User: What surface does this minibinder cover on its target, an antibiotic biosynthesis monooxygenase domain protein from Deinococcus?

Target: MSPINLFATLTPAPGQADALRAGLLVIAPYSRQENGCERYELLESGGDDTLRFHVIERFTDEAALQAHGDSDHFRAFSARFGEWLVGPPEVIQARDLPA

Starting binder: SPGLRALRRLWLRIAALPDEGSPRARRLMRRFARVNKAVARSENGRRRLRDLSNALTREAKENHPPAEAVRRRIILGKLMAPAFPV

Computed backbone of the complex, before any changes:
């Protein structure tokens, strides 16, 4: 079983930055309560037209990531992507660097 | 991968149309959705869809003026599965 590390960047649609921020603040505590979710951190960068939101995530394995994607809280959040985002989330999947 | 090549080809045809609401655009978008769903059935397919989505997003931003890049990214968001877990 290999951990899954994700770094996701979301670009808010014009006028949707506050709504997207609120949506992220709603989904994060539910995500953190998932048995296989080891990290779910929210960040933002830039401002105005350069404002971006980021999610740093870690799941124990692919099954845990699939469970996250199938969850009611993710389905509710992702149903708003067409309204809240310019384009799909930009997602980097990364492996650990051994310590 | 035949599925990923088909998605890229369909994307190029959809992005070239002036009106994503036209009957031709809607037909191509439905075909995209079918192939996307088929690829998304496996873990490897879902991973490759994320890579494709990132690549197409990057191409839109790098190869087009800002307004056209935004238009393309909006269309791409409609086409890519919302089940990219984040």
């Amino acid at each position: 079983m290999s951990p899954i590390n994700l770094f996701a960047t979301l670009t808010p649609a014009p006028g949707q930055a506050d709504a997207l921020r609120a949506g992220l603040l709603v989904i994060a505590p539910y995500s953190r309560q998932e048995n296989g979710c080891e990290r779910y951190e929210l960040l933002e960068s830039g401002g105005d037209d350069t404002l971006r939101f980021h999610v740093i995530e870690r799941f124990t394995d692919e099954a845990a990531l699939q469970a996250h994607g199938d969850s009611d809280h993710f389905r509710a959040f992702s149903a708003r992507f067409g309204e809240w985002l310019v384009g799909p989330p930009e997602v980097i999947q990364a492996r650990d660097l051994p310590a | 991968s035949p599925g990923l090549r088909a998605l890229r080809r369909l994307w190029l045809r959809i992005a070239a149309l002036p009106d994503e609401g036209s009957p031709r655009a809607r037909r191509l978008m439905r075909r995209f959705a079918r192939v996307n769903k088929a690829v998304a059935r496996s873990e490897n397919g879902r991973r490759r869809l994320r890579d494709l989505s990132n690549a197409l997003t990057r191409e839109a931003k790098e190869n087009h003026p800002p307004a056209e890049a935004v238009r393309r990214r909006i269309i791409l968001g409609k086409l890519m599965a919302p089940a990219f877990p984040v």

Expert: Two binder helices lie along a loop and strand running from target Val86 to Gln93. The binder's tail reaches between target strand residues Ala8 and Tyr40 and helical residues Leu65, His68 and Phe74. All structures and changes in binding described here are predictions, not measurements.

User: What happens with glycine in place of binder Ala83?

Expert: Ala83, in the fourth helix, has no lasting target contact. The swap is predicted to be severely damaging, and the mutant cannot be placed reliably. Glycine may loosen the helix leading into the tail.

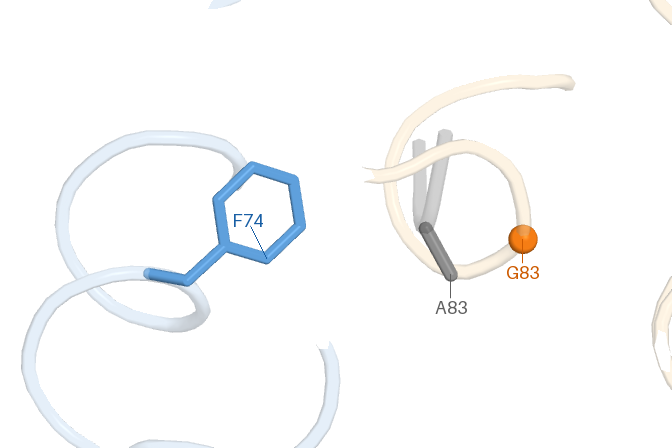
Glycine in place of binder Ala83 near target Phe74, with the old side chain gray, the new orange and target residues blue. Only one of the repeated predictions is pictured each time, with dashes for its possible hydrogen bonds; the text goes by what most predictions agree on, which may be fewer bonds.

User: And aspartate in place of binder Pro85?

Expert: This tail proline rests against target Leu65, Gly69 and Phe74. The mutant scores far below the incumbent, the best design so far, and has no dependable placement. A charge probably suits this largely nonpolar patch poorly, and proline's rigidity may matter too.

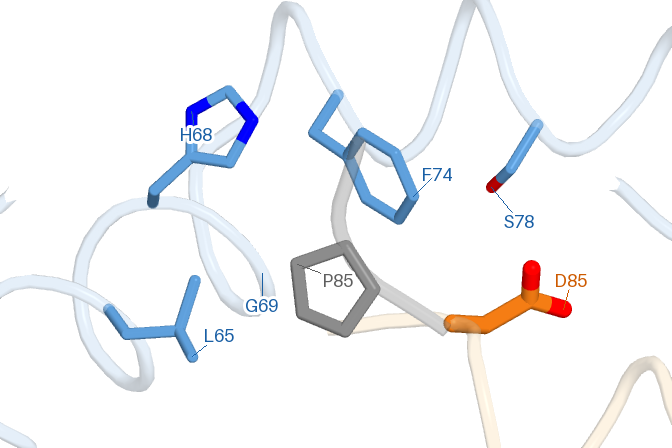
Aspartate in place of binder Pro85, overlaid on the earlier pose near target Leu65, Gly69 and Phe74.

User: What about alanine in place of binder Arg13, with arginine in place of Thr57?

Expert: Arg13, in the first helix, has no regular target partner, while Thr57, in the third, touches target Glu90. The pair is predicted to boost binding and becomes the incumbent. The binder shifts, and Arg57 hydrogen-bonds to the backbone of target Val86. Binder Arg46 gains a hydrogen bond to target Gln93 as binder Arg50 loses one, and binder Arg73 bonds to the backbone of target Gly82. Binder Glu43 also leaves the like-charged target Glu62. Arginine's reach may help, but neither swap is tested alone.

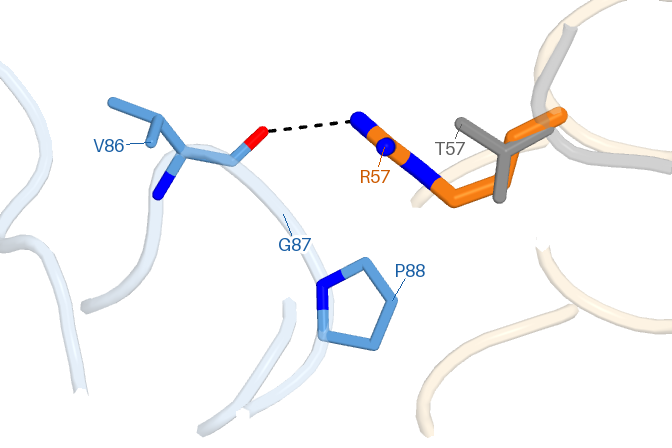
Arginine in place of binder Thr57 near target Val86, Gly87 and Pro88, with the old binder overlaid on the new pose.

User: Valine in place of binder Ala40, with glycine in place of Phe84?

Expert: Ala40, in the second helix, makes no consistent target contact; Phe84, in the tail, lies against target Pro88 and Pro89. This mutant is predicted to bind far worse, with no trustworthy arrangement on the target. Losing the ring that covers those prolines could explain it, though valine may also disturb its helix.

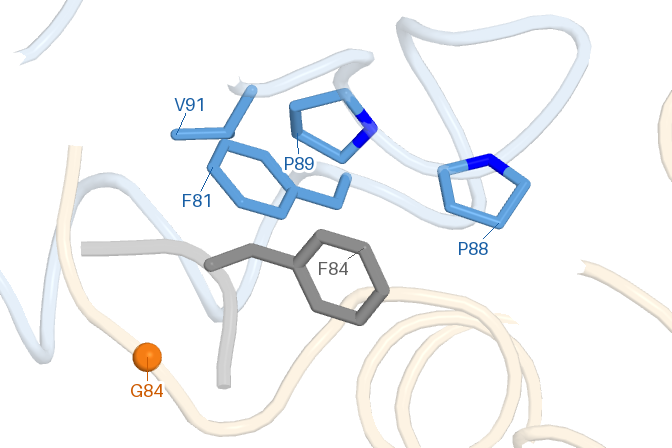
Glycine in place of binder Phe84 near target Phe81, Pro88 and Pro89.

User: Leucine in place of binder Pro85, with arginine in place of Val86?

Expert: Pro85 now touches target Leu65. Binder Val86 nestles against target Ala8, Leu10 and Pro89, its backbone hydrogen-bonded to target Tyr40 and His68. The swaps are predicted to diminish binding sharply, leaving the binder's position uncertain. Arginine seems ill suited to a nonpolar pocket, but losing proline may contribute.

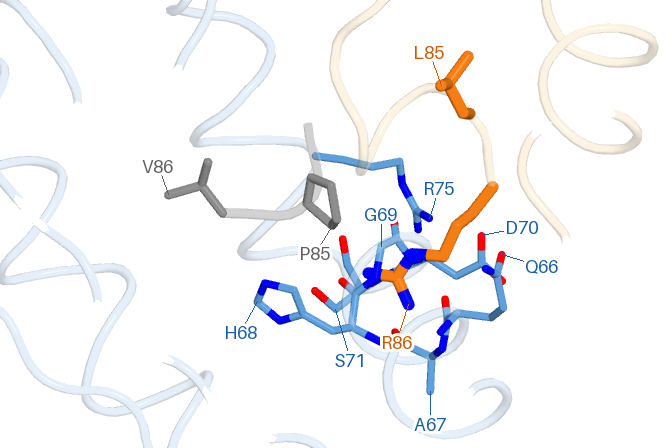
Leucine and arginine in place of binder Pro85 and Val86, overlaid on the earlier pose near target His68, Gly69 and Asp70.

User: How does methionine in place of binder Phe84 fare?

Expert: The phenylalanine covers target Pro88 and Pro89. The mutant is predicted to bind more weakly. Methionine reaches both prolines, but a flat aromatic ring probably fits them better than a flexible chain does.

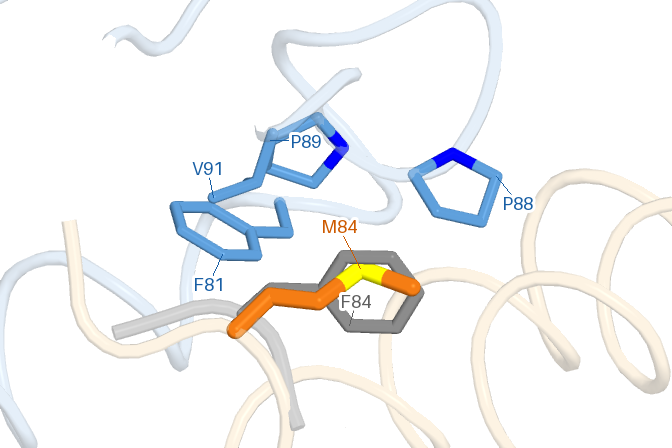
Methionine in place of binder Phe84 near target Pro88, Pro89 and Val91.

User: Tryptophan in place of binder Arg73, with leucine in place of Ile74?

Expert: Both fourth-helix residues meet target Gly82, Arg73 by hydrogen-bonding to its backbone and Ile74 by packing. The mutant scores far below the incumbent, and no convincing complex emerges. Tryptophan may be unable to reproduce arginine's bond, although the two effects cannot be separated.

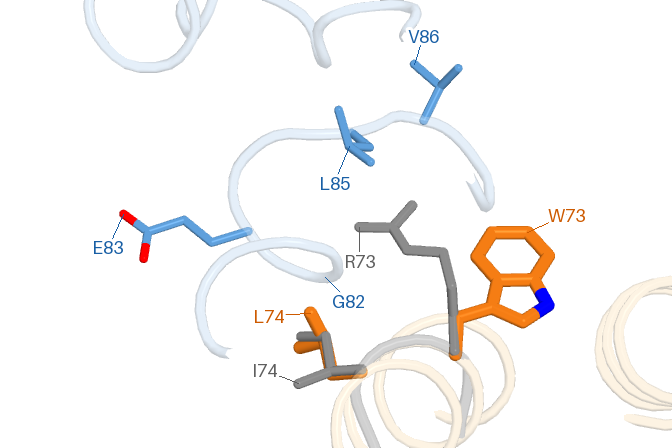
Tryptophan and leucine in place of binder Arg73 and Ile74, overlaid on the earlier pose near target Gly82 and Glu83.

User: What about tryptophan in place of binder Val86?

Expert: The valine occupies the pocket lined by target Ala8, Leu10 and Pro89. This swap is predicted to be highly damaging, and the new contacts are uncertain. Tryptophan is hydrophobic but likely too large.

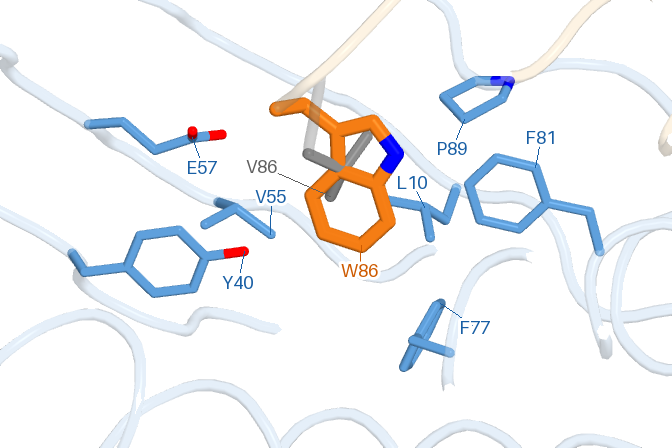
Tryptophan in place of binder Val86 near target Leu10, Tyr40, Phe77 and Pro89.

User: Arginine in place of binder Glu43, with leucine in place of Lys78?

Expert: Glu43, in a loop, grazes target Gln93, and Lys78, in the fourth helix, brushes target Ala79. The mutant is predicted to bind much more weakly and has no reliable placement. Such faint contacts do not explain the loss.

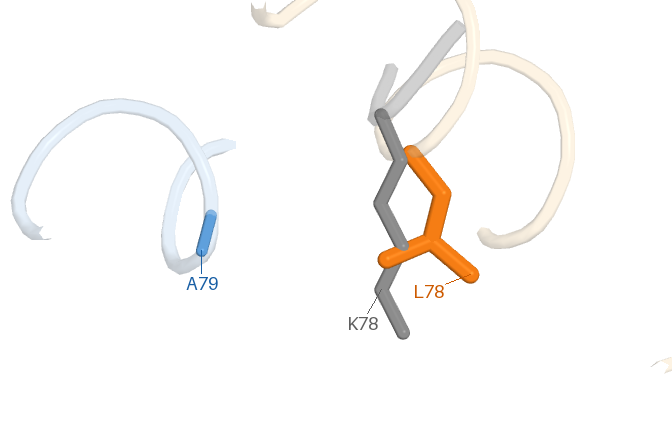
Leucine in place of binder Lys78, overlaid on the earlier pose near target Ala79.

User: Proline in place of binder Glu43, with isoleucine in place of Pro85?

Expert: Glu43 just reaches target Gln93, and Pro85 leans on target Leu65. Together the swaps are predicted to diminish binding greatly, with the binder's position unresolved. Earlier mutants make the loss of Pro85 a suspect, though this pair cannot establish that.

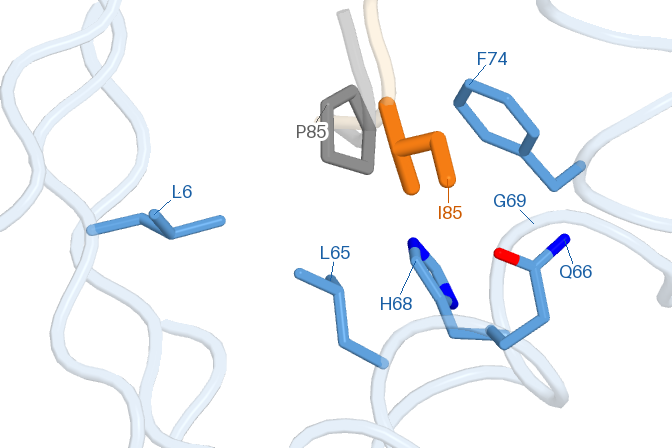
Isoleucine in place of binder Pro85 near target Leu65, His68 and Phe74.

User: Tyrosine in place of binder Trp11, with proline in place of Glu43?

Expert: Trp11, in the first helix, has no persistent target contact, and Glu43 skims target Gln93. This pair is predicted to be advantageous and is carried forward. Neither new residue holds onto the target, but binder Arg46 now touches target Val91. Binder Arg50 gains a hydrogen bond to the backbone of target Pro88 and a salt bridge to target Glu90. Proline may stiffen the loop before their helix, though tyrosine could contribute.

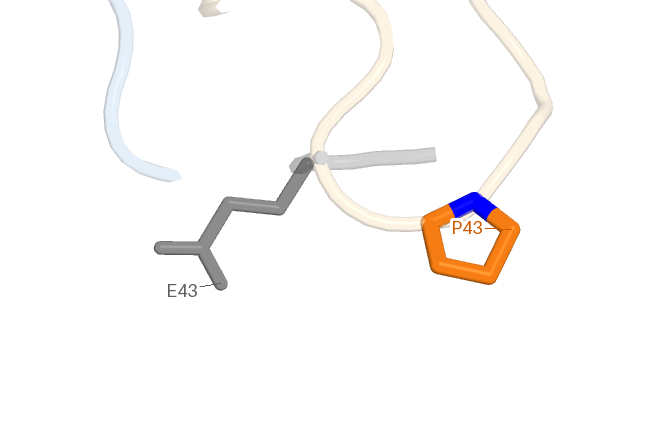
Proline in place of binder Glu43, with the old binder overlaid on the new pose and no target residue close enough to draw.

User: Leucine in place of binder Gly77, with valine in place of Pro85?

Expert: Gly77, in the fourth helix, lightly meets target Phe81 and Gly82, while Pro85 sits against target Leu65. The mutant is predicted to bind far worse and cannot be positioned with confidence. Leucine may crowd the target's helix, and valine may fail to hold the tail in shape; either could be responsible.

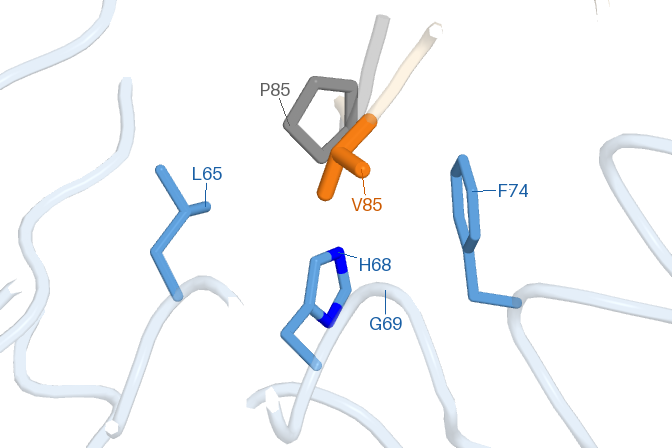
Valine in place of binder Pro85 near target Leu65, His68, Gly69 and Phe74.

User: And alanine in place of binder Asn36?

Expert: Asn36, in the second helix, lacks a stable target partner. The mutant is predicted to bind more tightly and becomes the incumbent. Ala36 has no such partner either, yet binder Arg57 adds a hydrogen bond to the backbone of target Leu85, and binder Met80 settles against target Pro88. Binder Arg50 loses its salt bridge. Alanine favors helices, so the benefit may come through the binder's fold.

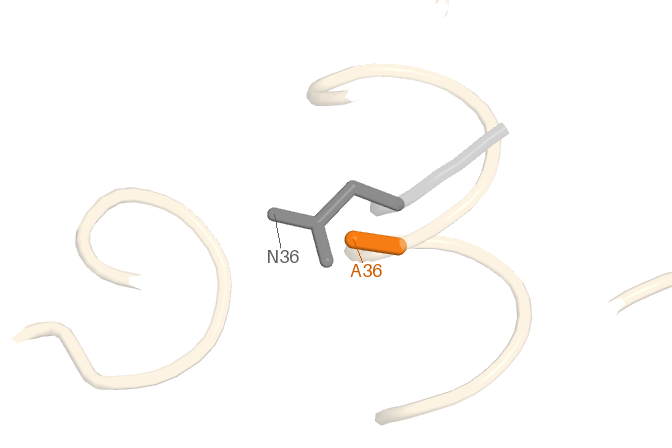
Alanine in place of binder Asn36, with no target residue close enough to draw.

User: What about isoleucine in place of both binder Arg57 and binder Val86?

Expert: Arg57 hydrogen-bonds to the backbone of target Leu85 and Val86 and rests on the latter. Binder Val86 touches target Ala8 and Pro89, with backbone bonds to target Tyr40 and His68. The pair is predicted to be tolerated, scoring about level with the incumbent, which stays. Ile86 keeps those contacts and adds target Leu10, Phe81 and Val91, whereas Ile57 only grazes target Val86 and Gly87. A fuller pocket may offset the lost hydrogen bonds.

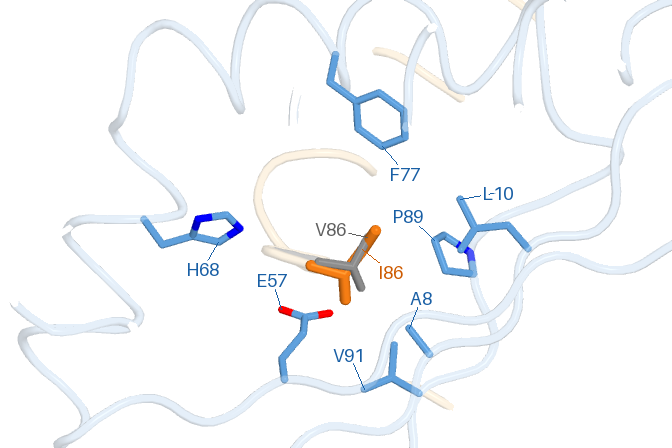
Isoleucine in place of binder Val86 near target Ala8, Leu10, Pro89 and Val91.

User: Glutamine in place of binder Arg50?

Expert: This third-helix arginine lies across target Pro88 and Glu90. The mutant scores below the incumbent. Glutamine keeps both contacts and adds hydrogen bonds to target Glu90 and the backbone of target Pro89, so contacts alone do not explain the drop. Losing a positive charge beside the glutamate might.

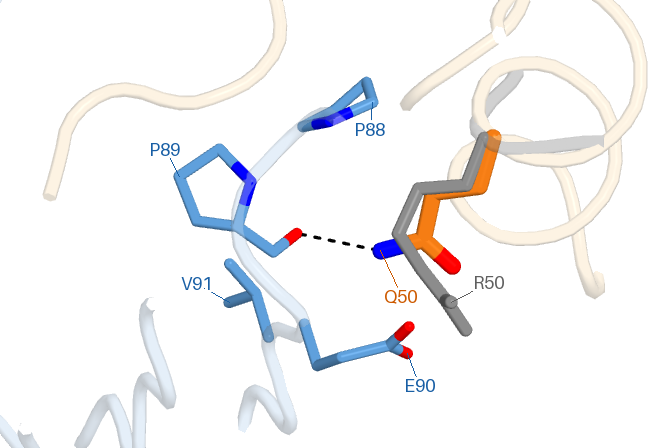
Glutamine in place of binder Arg50 near target Pro88, Pro89 and Glu90.

User: How does leucine in place of binder Ala81 fare?

Expert: Ala81, in the fourth helix, touches target Phe81. The swap is predicted to be strongly damaging. Leucine additionally reaches target Phe74 and Ser78, and binder Pro85 regains target Phe74. However, binder Arg57 loses its bond to target Leu85 and its packing against target Val86, and binder Arg73 no longer rests on target Gly82. The extra bulk may lever the binder away from that edge.

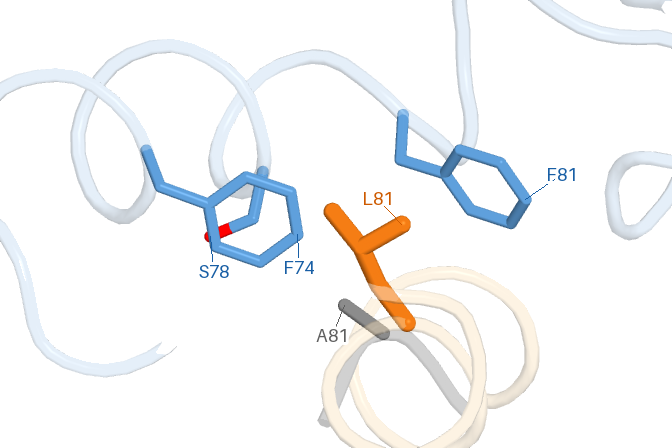
Leucine in place of binder Ala81 near target Phe74, Ser78 and Phe81.

User: Which design is best overall?

Expert: The incumbent, carrying Tyr11, Ala13, Ala36, Pro43 and Arg57, is predicted to bind far better than the starting binder, and its interface is modelled with confidence.

Final binder: SPGLRALRRLYLAIAALPDEGSPRARRLMRRFARVAKAVARSPNGRRRLRDLSNALRREAKENHPPAEAVRRRIILGKLMAPAFPV

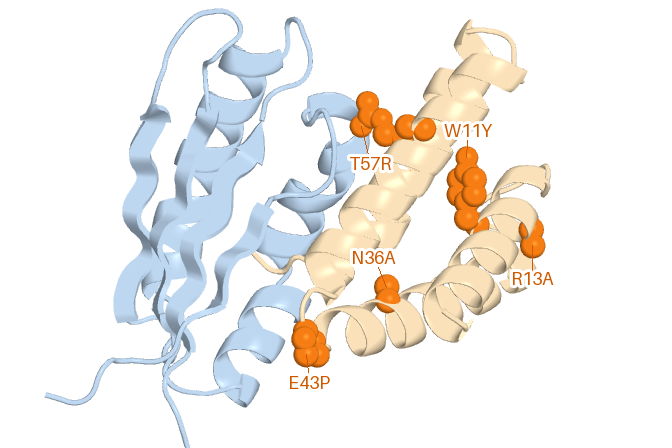
The final complex, with the target pale blue, the binder pale orange and side chains that differ from the start as orange spheres.

User: What does this target want from a binder?

Expert: The predictions favor a closely fitting nonpolar tail: an aromatic ring at binder position 84 over target Pro88 and Pro89, proline at 85 against target Leu65, and valine, or perhaps isoleucine, at 86, its backbone bonded to target Tyr40 and His68.

Along the helices, they favor binder arginines at 46 by target Val91 and Gln93, at 50 by target Glu90, and at 57 and 73 to reach exposed target backbone. Binder Met80 covers target Pro88, and a small side chain at 81 suits target Phe81.

They disfavor replacing binder Pro85, putting glycine at 83, or adding bulk such as leucine at 81 or tryptophan at 86. Extra contacts do not guarantee better predicted binding, while swaps away from the interface, such as alanine at 36, can improve it.